# Mutations in a nanobody designed against a bacterial MerR family regulator

The target is a bacterial transcriptional regulator of the MerR family, possibly a single domain of the full protein. Its site combines an N-terminal loop with helical surfaces and mixes hydrophobic and charged side chains.

Target sequence: MKKYFTIGETAALLGVSTQTLRFYDKKSILKPGYTDNENGYRYYTFEQFHYIDRIKYLQKMNMSLSDIKTIMESGDKIN

The binder is a nanobody of 117 residues, numbered sequentially rather than by an antibody scheme.

Starting design: QVQLQESGGGLVQPGGSLRLSCAASGSISNVKLMGWYRQAPGKQREPVAISRSDGTTQYAEPVKGRFTISRDNAQNKVYLQMNSLKPEDTAVYYCWLLLSGSTRASWGQGTQVTVSS

Predicted complex (target, then binder):
Amino acid sequence: MKKYFTIGETAALLGVSTQTLRFYDKKSILKPGYTDNENGYRYYTFEQFHYIDRIKYLQKMNMSLSDIKTIMESGDKIN
Amino acid sequence: QVQLQESGGGLVQPGGSLRLSCAASGSISNVKLMGWYRQAPGKQREPVAISRSDGTTQYAEPVKGRFTISRDNAQNKVYLQMNSLKPEDTAVYYCWLLLSGSTRASWGQGTQVTVSS
């Protein structure tokens, strides 16, 4: 299935580091759309690009990580 | 870095069509991913369409069935055909591409699309 993007592709498109995306995963702010069970590689979906941009924006506005996590888990739209 | 320039934006009535073009300053035969983003006034940017090097495409749900991404490798251009336009499609549209081996995508300057009666 061709619906996933590697962590490297996602980072390159969105202007973030792969370390940032791993951090979002580690803190359960945004989980990859798919993680390979054998090698642990992280993959992201097209639909997740919008959420990554949203997290970046909220951090830029000095919102705490716990508040960002709460908003993302509640399904609230921030735009 | 490849430089990108969008064109073809403008004012159109609801139900109308526009074709956006994105001219690249160099070869796009080495493109891994390419696509279009848009940003409406007061909103965050959002992805619209993406094309992979193998020709597979993905579209955001609000535009699926109405918009078509394509490219012409000989002319180093990327296109977005927009049909059945709605007022909510009003935004600045940005072309982007990621070359194989690059760690950063290249982005255009944007072209305004306004859908209004």

All structures here are computer models, and all binding outcomes are predicted from them rather than measured.

In the starting complex, the binder's CDR1 meets target F5 and E9, while CDR2 covers target F5, F46 and F49. CDR3 and framework W107 lie against target A12 and L13, and framework Q44 and R45 reach target R54 and D53, respectively. Each mutant is made from the best design so far and compared with it.

## T103W

T103, in CDR3, only grazes target A12. T103W leaves the nanobody a much weaker predicted binder. No reliable complex emerges, so new contacts cannot be assigned. The indole may be too large for this edge of the interface, or may disturb the loop.

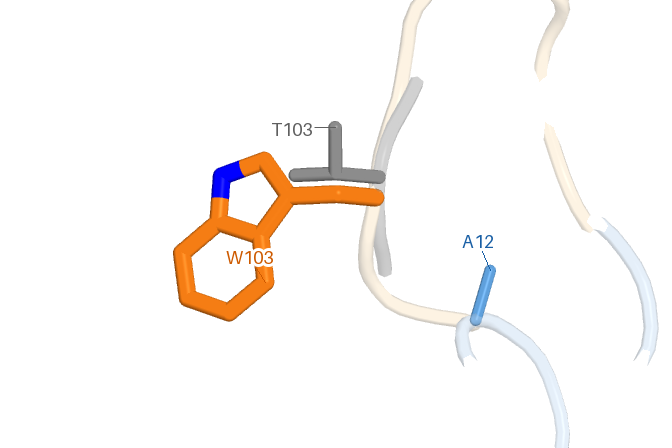
T103W overlaid on the earlier pose near target A12, with the old side chain gray, the new one orange and target residues blue. Each close-up shows one of several predicted models, with close polar atoms joined by dashes; the text counts only contacts that most of the models share.

## I50Y

I50, in CDR2, rests against the aromatic cluster of target F5, F46 and F49. What I50Y does to predicted binding is leave it about as it is, and the mutation is not kept. The nanobody docks differently, however, with Y50 touching target M61 and M63 and hydrogen-bonding to the backbone of M61, N62 and M63. The tie therefore does not show that tyrosine fits the original site.

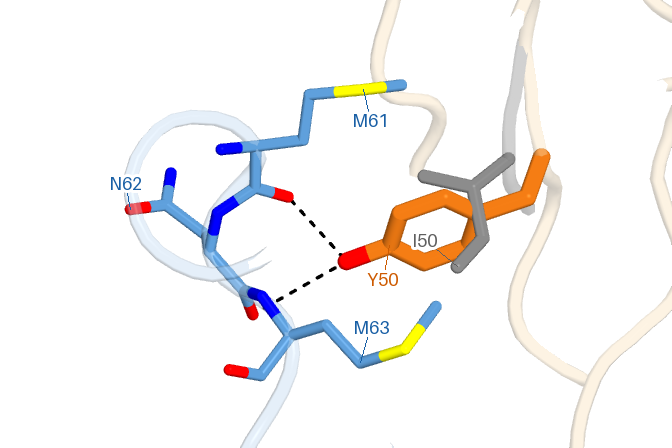
I50Y near target M61, N62 and M63, with the old binder overlaid on the new pose.

## M34T/T56W/R104P

Neither M34 in CDR1 nor T56 in CDR2 contacts the target steadily, and R104 in CDR3 merely brushes target A12. The triple mutant is predicted to bind more tightly and becomes the best design so far.

W56 now lies against target M1 and K3, while T34 and P104 touch no more than their predecessors. Binder Y37 and Q58 gain hydrogen bonds to target D53 and E47, respectively. Binder R52 loses its bond to the target Y4 backbone, and both R52 and Q58 leave target F5. The added surface of W56 is a plausible benefit, but this mutant cannot separate the three mutations.

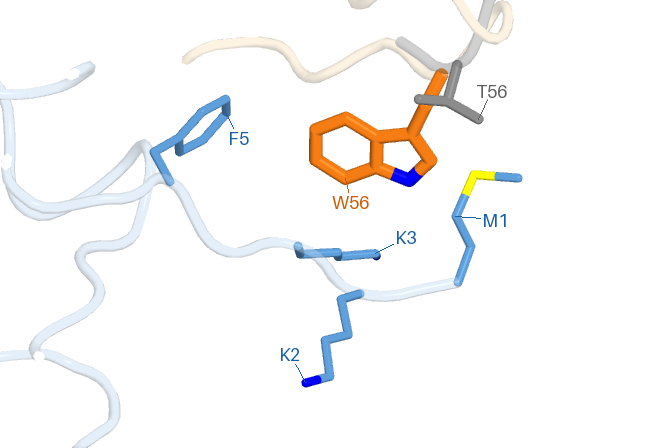
T56W with target M1, K2, K3 and F5.

## W96P

W96, at the base of CDR3, packs against target L13. On this prediction, W96P would make binding much weaker. The mutant has no dependable pose. Proline removes a broad hydrophobic surface and a backbone NH, so both the leucine contact and the strand leading into CDR3 may suffer.

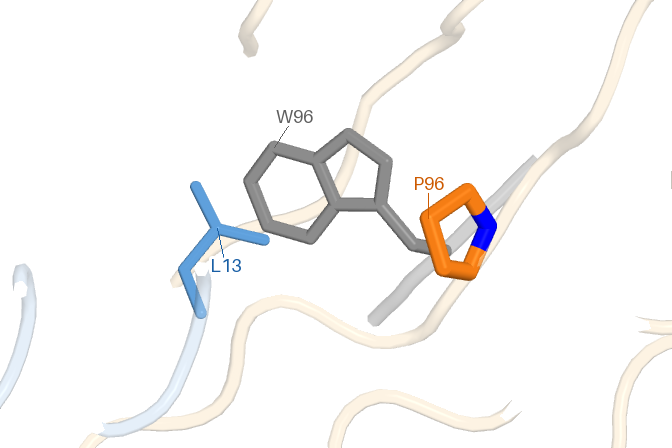
W96P overlaid on the earlier pose near target L13.

## L98W

L98, in CDR3, contacts target E9 and A12. With L98W, predicted binding moves sharply downward. The model finds no convincing placement for the nanobody, possibly because tryptophan cannot fit where leucine lies close against the target helix.

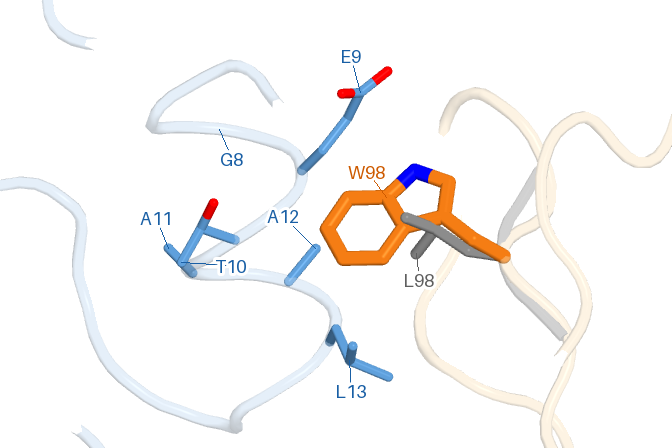
L98W overlaid on the earlier pose beside target residues G8 through L13.

## K32E/D54A/G101A

K32, in CDR1, forms a salt bridge with target E9. D54 in CDR2 has no steady partner, and G101 in CDR3 skims target G8, E9 and A12. Together, the mutations are expected to weaken binding greatly, and no reliable pose results. Turning the attraction to target E9 into repulsion is the obvious suspect, although K32E is not tested alone.

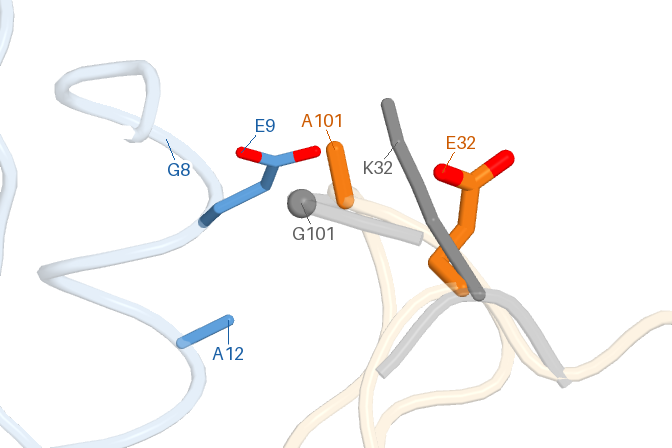
G101A and K32E overlaid on the earlier pose near target G8, E9 and A12.

## L98V

This mutation shortens L98, the CDR3 residue against target E9 and A12. L98V leaves the binder much weaker in the prediction. V98 touches target L13 instead. Binder Q44 gains target Y57 and binder R52 regains the target Y4 backbone, but binder R45 stops packing against target D53. With tryptophan also unfavorable, the position seems to need a particular reach and shape beyond hydrophobicity alone.

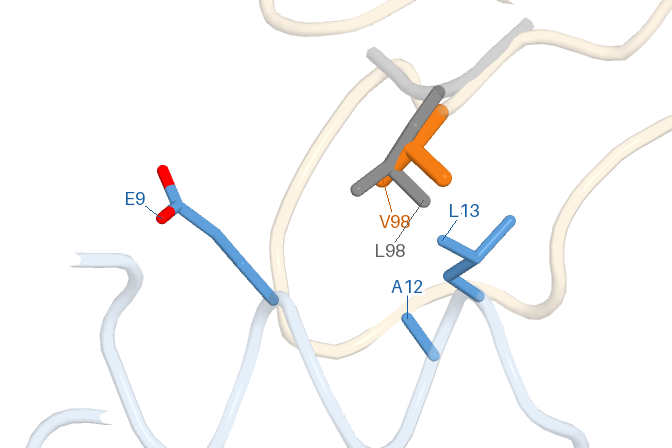
L98V with target E9, A12 and L13.

## A105P

A105, in CDR3, touches target L13 and shares a backbone-to-backbone hydrogen bond with target A12. The predicted effect of A105P is to weaken binding. P105 packs against both target residues, but the hydrogen bond is gone. Proline lacks an amide hydrogen and restricts the backbone, either of which could explain the loss.

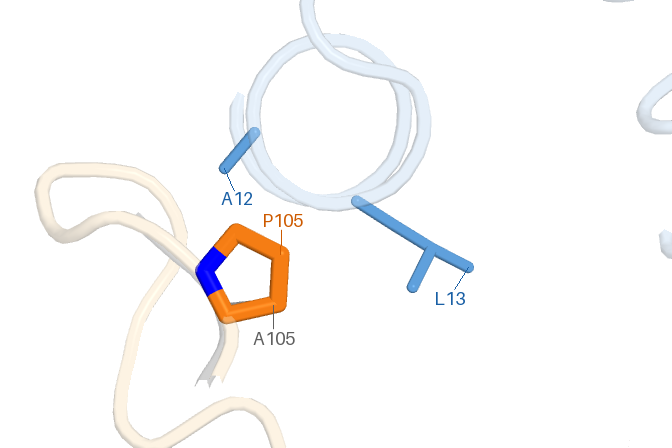
A105P with target A12 and L13.

## S100L

S100, in CDR3, makes only marginal contact with target A12. S100L is predicted to bind far more loosely than the best design so far. It yields no trustworthy complex, and so faint an original contact does not explain the size of the loss.

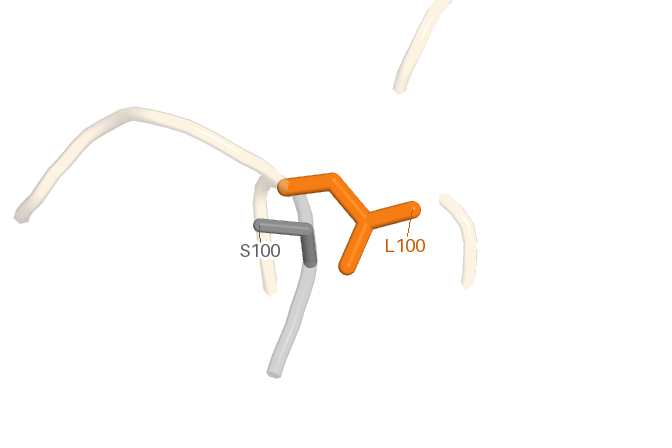
S100L overlaid on the earlier pose, with no target residue close enough to be drawn.

## G101D

G101 sits in CDR3, just within reach of target G8, E9 and A12. On this prediction, G101D would make binding essentially no different, and it is not kept. D101 packs against target G8 and E9. The added contact may be offset by bringing two acidic side chains together.

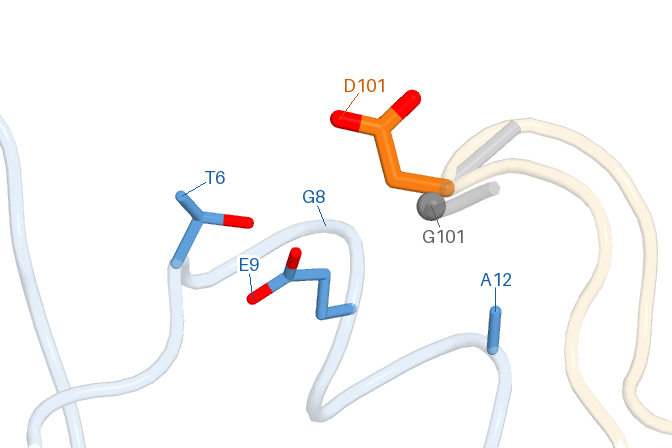
G101D with target T6, G8, E9 and A12.

## Q58E

Q58, in CDR2, lies against target F46 and hydrogen-bonds to target E47. Q58E shifts predicted binding upward, and this mutant becomes the best design so far. E58 keeps the F46 contact but places its negative charge near target E47, which would ordinarily be a cost. Binder R52 recovers its hydrogen bond to the target Y4 backbone, so the benefit may be indirect. The contacts of E58 itself do not explain it.

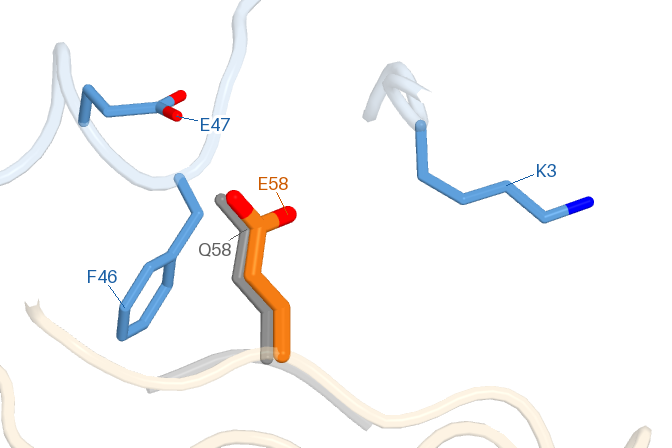
Q58E with target K3, F46 and E47.

## I50V/Y59E/G101Y

In CDR2, I50 contacts target F5 and F46, and Y59 grazes F46. G101 in CDR3 skims target G8, E9 and A12. This combination is expected to weaken binding substantially.

V50 and E59 keep the same partners, and Y101 adds packing and a hydrogen bond to target E9. Farther away, binder Q44 loses target H50 and binder R45 loses a hydrogen bond to the target L14 backbone. The nanobody may sit less snugly overall, but no single mutation can be blamed.

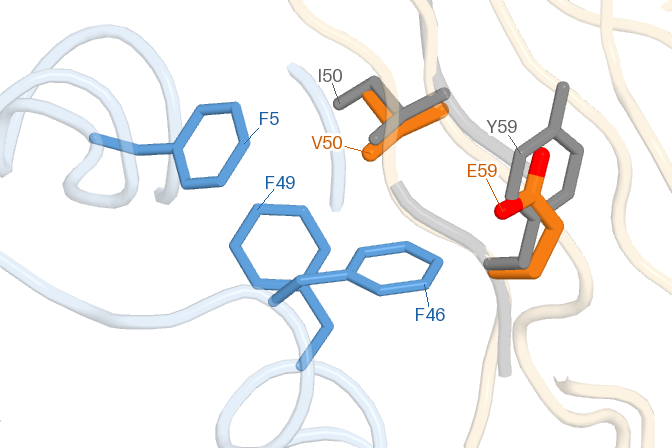
I50V and Y59E with target F5, F46 and F49.

## W56S/E58Q/G101S

In CDR2, W56 rests on target K3, and E58 on target F46 near E47. G101 in CDR3 lightly touches target G8, E9 and A12. The three mutations leave a much weaker predicted binder.

The pose shifts, S56 has no steady contact, and Q58 only brushes target K2, K3, F5 and F46. S101 packs against target G8, while binder Q44 loses target H50. A loosened CDR2 is a plausible cause, though the individual effects are mixed together here.

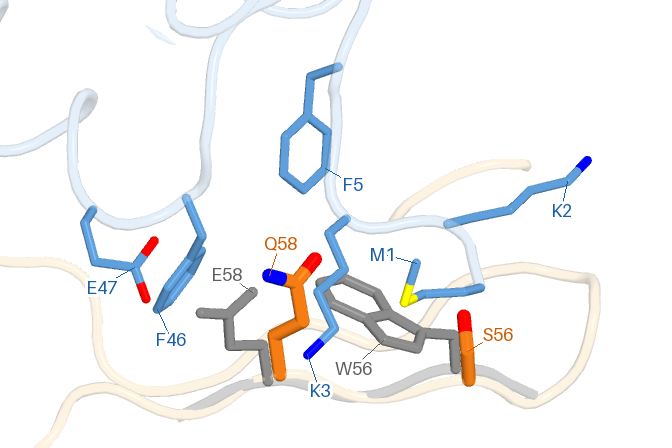
E58Q and W56S with target M1, K2, K3, F5, F46 and E47.

## A105Y

A105 holds CDR3 to the backbone of target A12 and touches target L13. What A105Y does to predicted binding is weaken it severely. No credible pose is found. Tyrosine retains the amide hydrogen that proline lacks, but its ring may prevent the close approach that a backbone hydrogen bond requires.

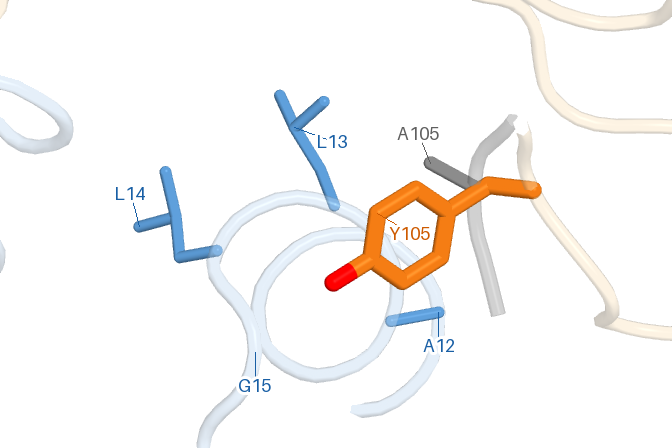
A105Y overlaid on the earlier pose near target A12, L13, L14 and G15.

## L98I

Here L98, the CDR3 residue against target E9 and A12, is exchanged for its isomer. L98I is predicted to bind more loosely than the best design so far. I98 keeps target A12 but trades E9 for L13. Like valine, isoleucine branches next to the backbone and contacts L13, which suggests that the position of the branch matters even at constant size.

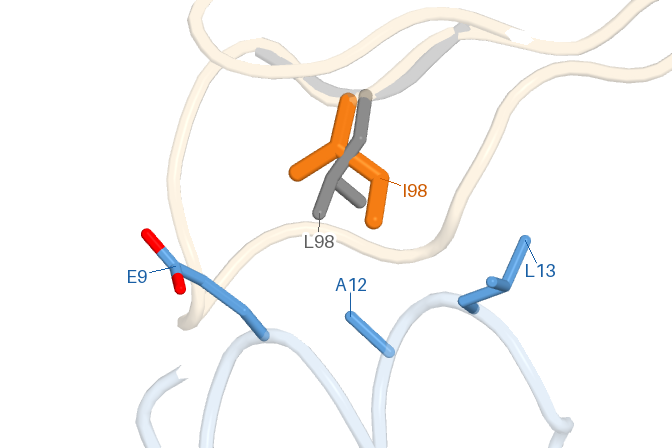
L98I with target E9, A12 and L13.

## W56S

W56, in CDR2, packs against target K3. On this prediction, W56S alone would make binding much weaker. The mutant has no reliable pose. This isolates a role for W56 in the current design, probably because an indole can lie along the lysine side chain and serine is too small to replace it.

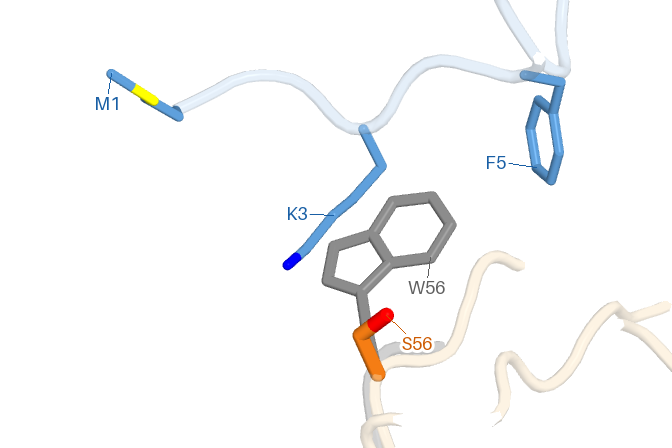
W56S with target M1, K3 and F5.

## I50W

I50, in CDR2, sits against target F5 and F46. With I50W, predicted binding moves steeply downward, and the model cannot place the nanobody with confidence. Since tyrosine also fails to preserve the original pose, the target's aromatic cluster appears to have little room for another ring.

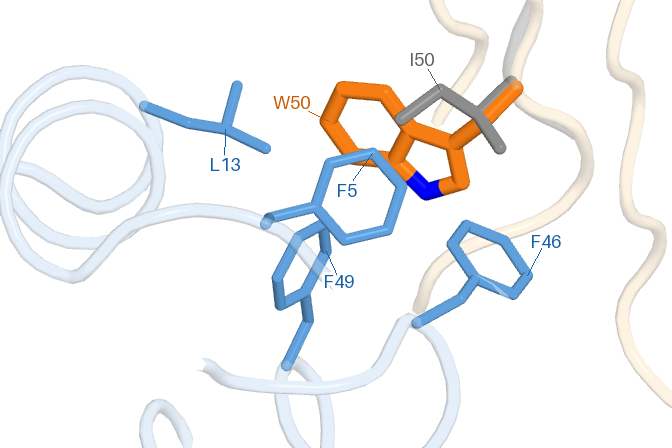
I50W overlaid on the earlier pose near target F5, L13, F46 and F49.

## E58Y

E58, in CDR2, touches target F46 and lies close to the like charge of target E47. E58Y is expected to weaken binding greatly, and it gives no dependable complex. Removing the charge brings no predicted benefit with either tyrosine or glutamine, and the ring may additionally crowd target F46.

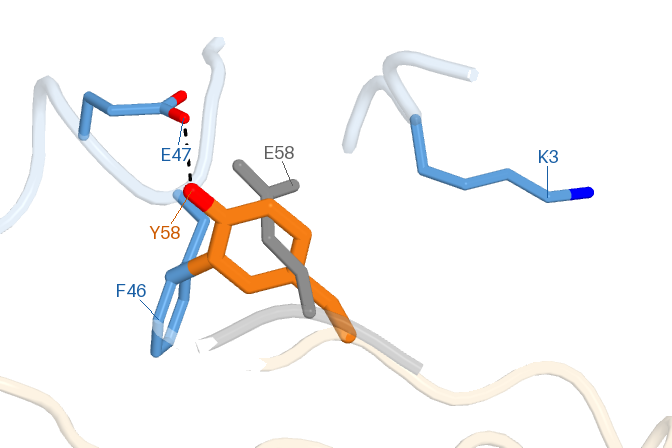
E58Y with target K3, F46 and E47.

## S53A

S53, in CDR2, has no steady contact with the target. S53A leaves the nanobody a stronger predicted binder and is kept.

A53 makes no steady contact either, but neighboring R52 now packs against target K2 and F5 and hydrogen-bonds to the K2 backbone. Meanwhile, binder Q44 loses target H50, R45 loses the target L14 backbone, and L98 loses target E9. Removing the hydroxyl may let CDR2 settle more favorably against the target's N-terminal loop.

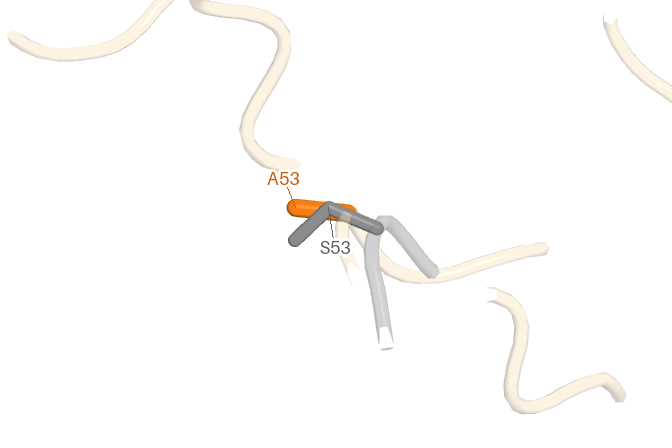
S53A, with no target residue close enough to be drawn.

## The final design

The best design overall carries M34T/S53A/T56W/Q58E/R104P. It is predicted to bind far better than the starting design, with a confidently modeled interface.

Final design: QVQLQESGGGLVQPGGSLRLSCAASGSISNVKLTGWYRQAPGKQREPVAISRADGWTEYAEPVKGRFTISRDNAQNKVYLQMNSLKPEDTAVYYCWLLLSGSTPASWGQGTQVTVSS

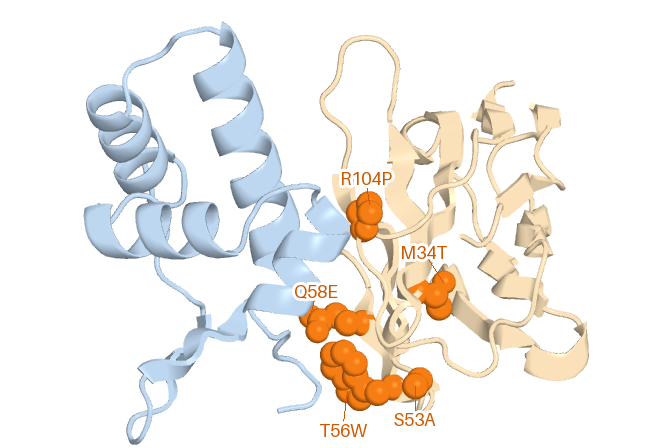
The whole final complex, with the target pale blue, the binder pale orange and side chains that differ from the start as orange spheres.

## What the target wants from a binder

At the target's N-terminal loop and aromatic cluster, the predictions favor a closely fitted CDR2. Binder W56 supplies a broad ring against target K2 and K3, and I50 a compact aliphatic side chain against F5, F46 and F49. Binder R52 hydrogen-bonds to the backbone of target K2 and Y4, and D54 forms a salt bridge with K2. Alanine at binder position 53 and glutamate at 58 are preferred, possibly through their effects on R52.

Along the helix bearing target E9, A12 and L13, the predictions favor tryptophan at binder position 96, leucine at 98 and alanine at 105, where the backbone hydrogen bond appears important. Binder K32 and R52 supply positive charge to target E9. In the framework, W107 covers target L13, P47 meets target F46 and H50, and Y37 and R45 engage target D53, although none of these positions is tested by mutation.

The predictions argue against large rings at binder positions 50, 58, 98, 103 and 105, proline at 96 or 105, valine or isoleucine at 98, leucine at 100 and serine at 56. Negative charge at 32 is also suspect, although that evidence comes only from a combined mutant.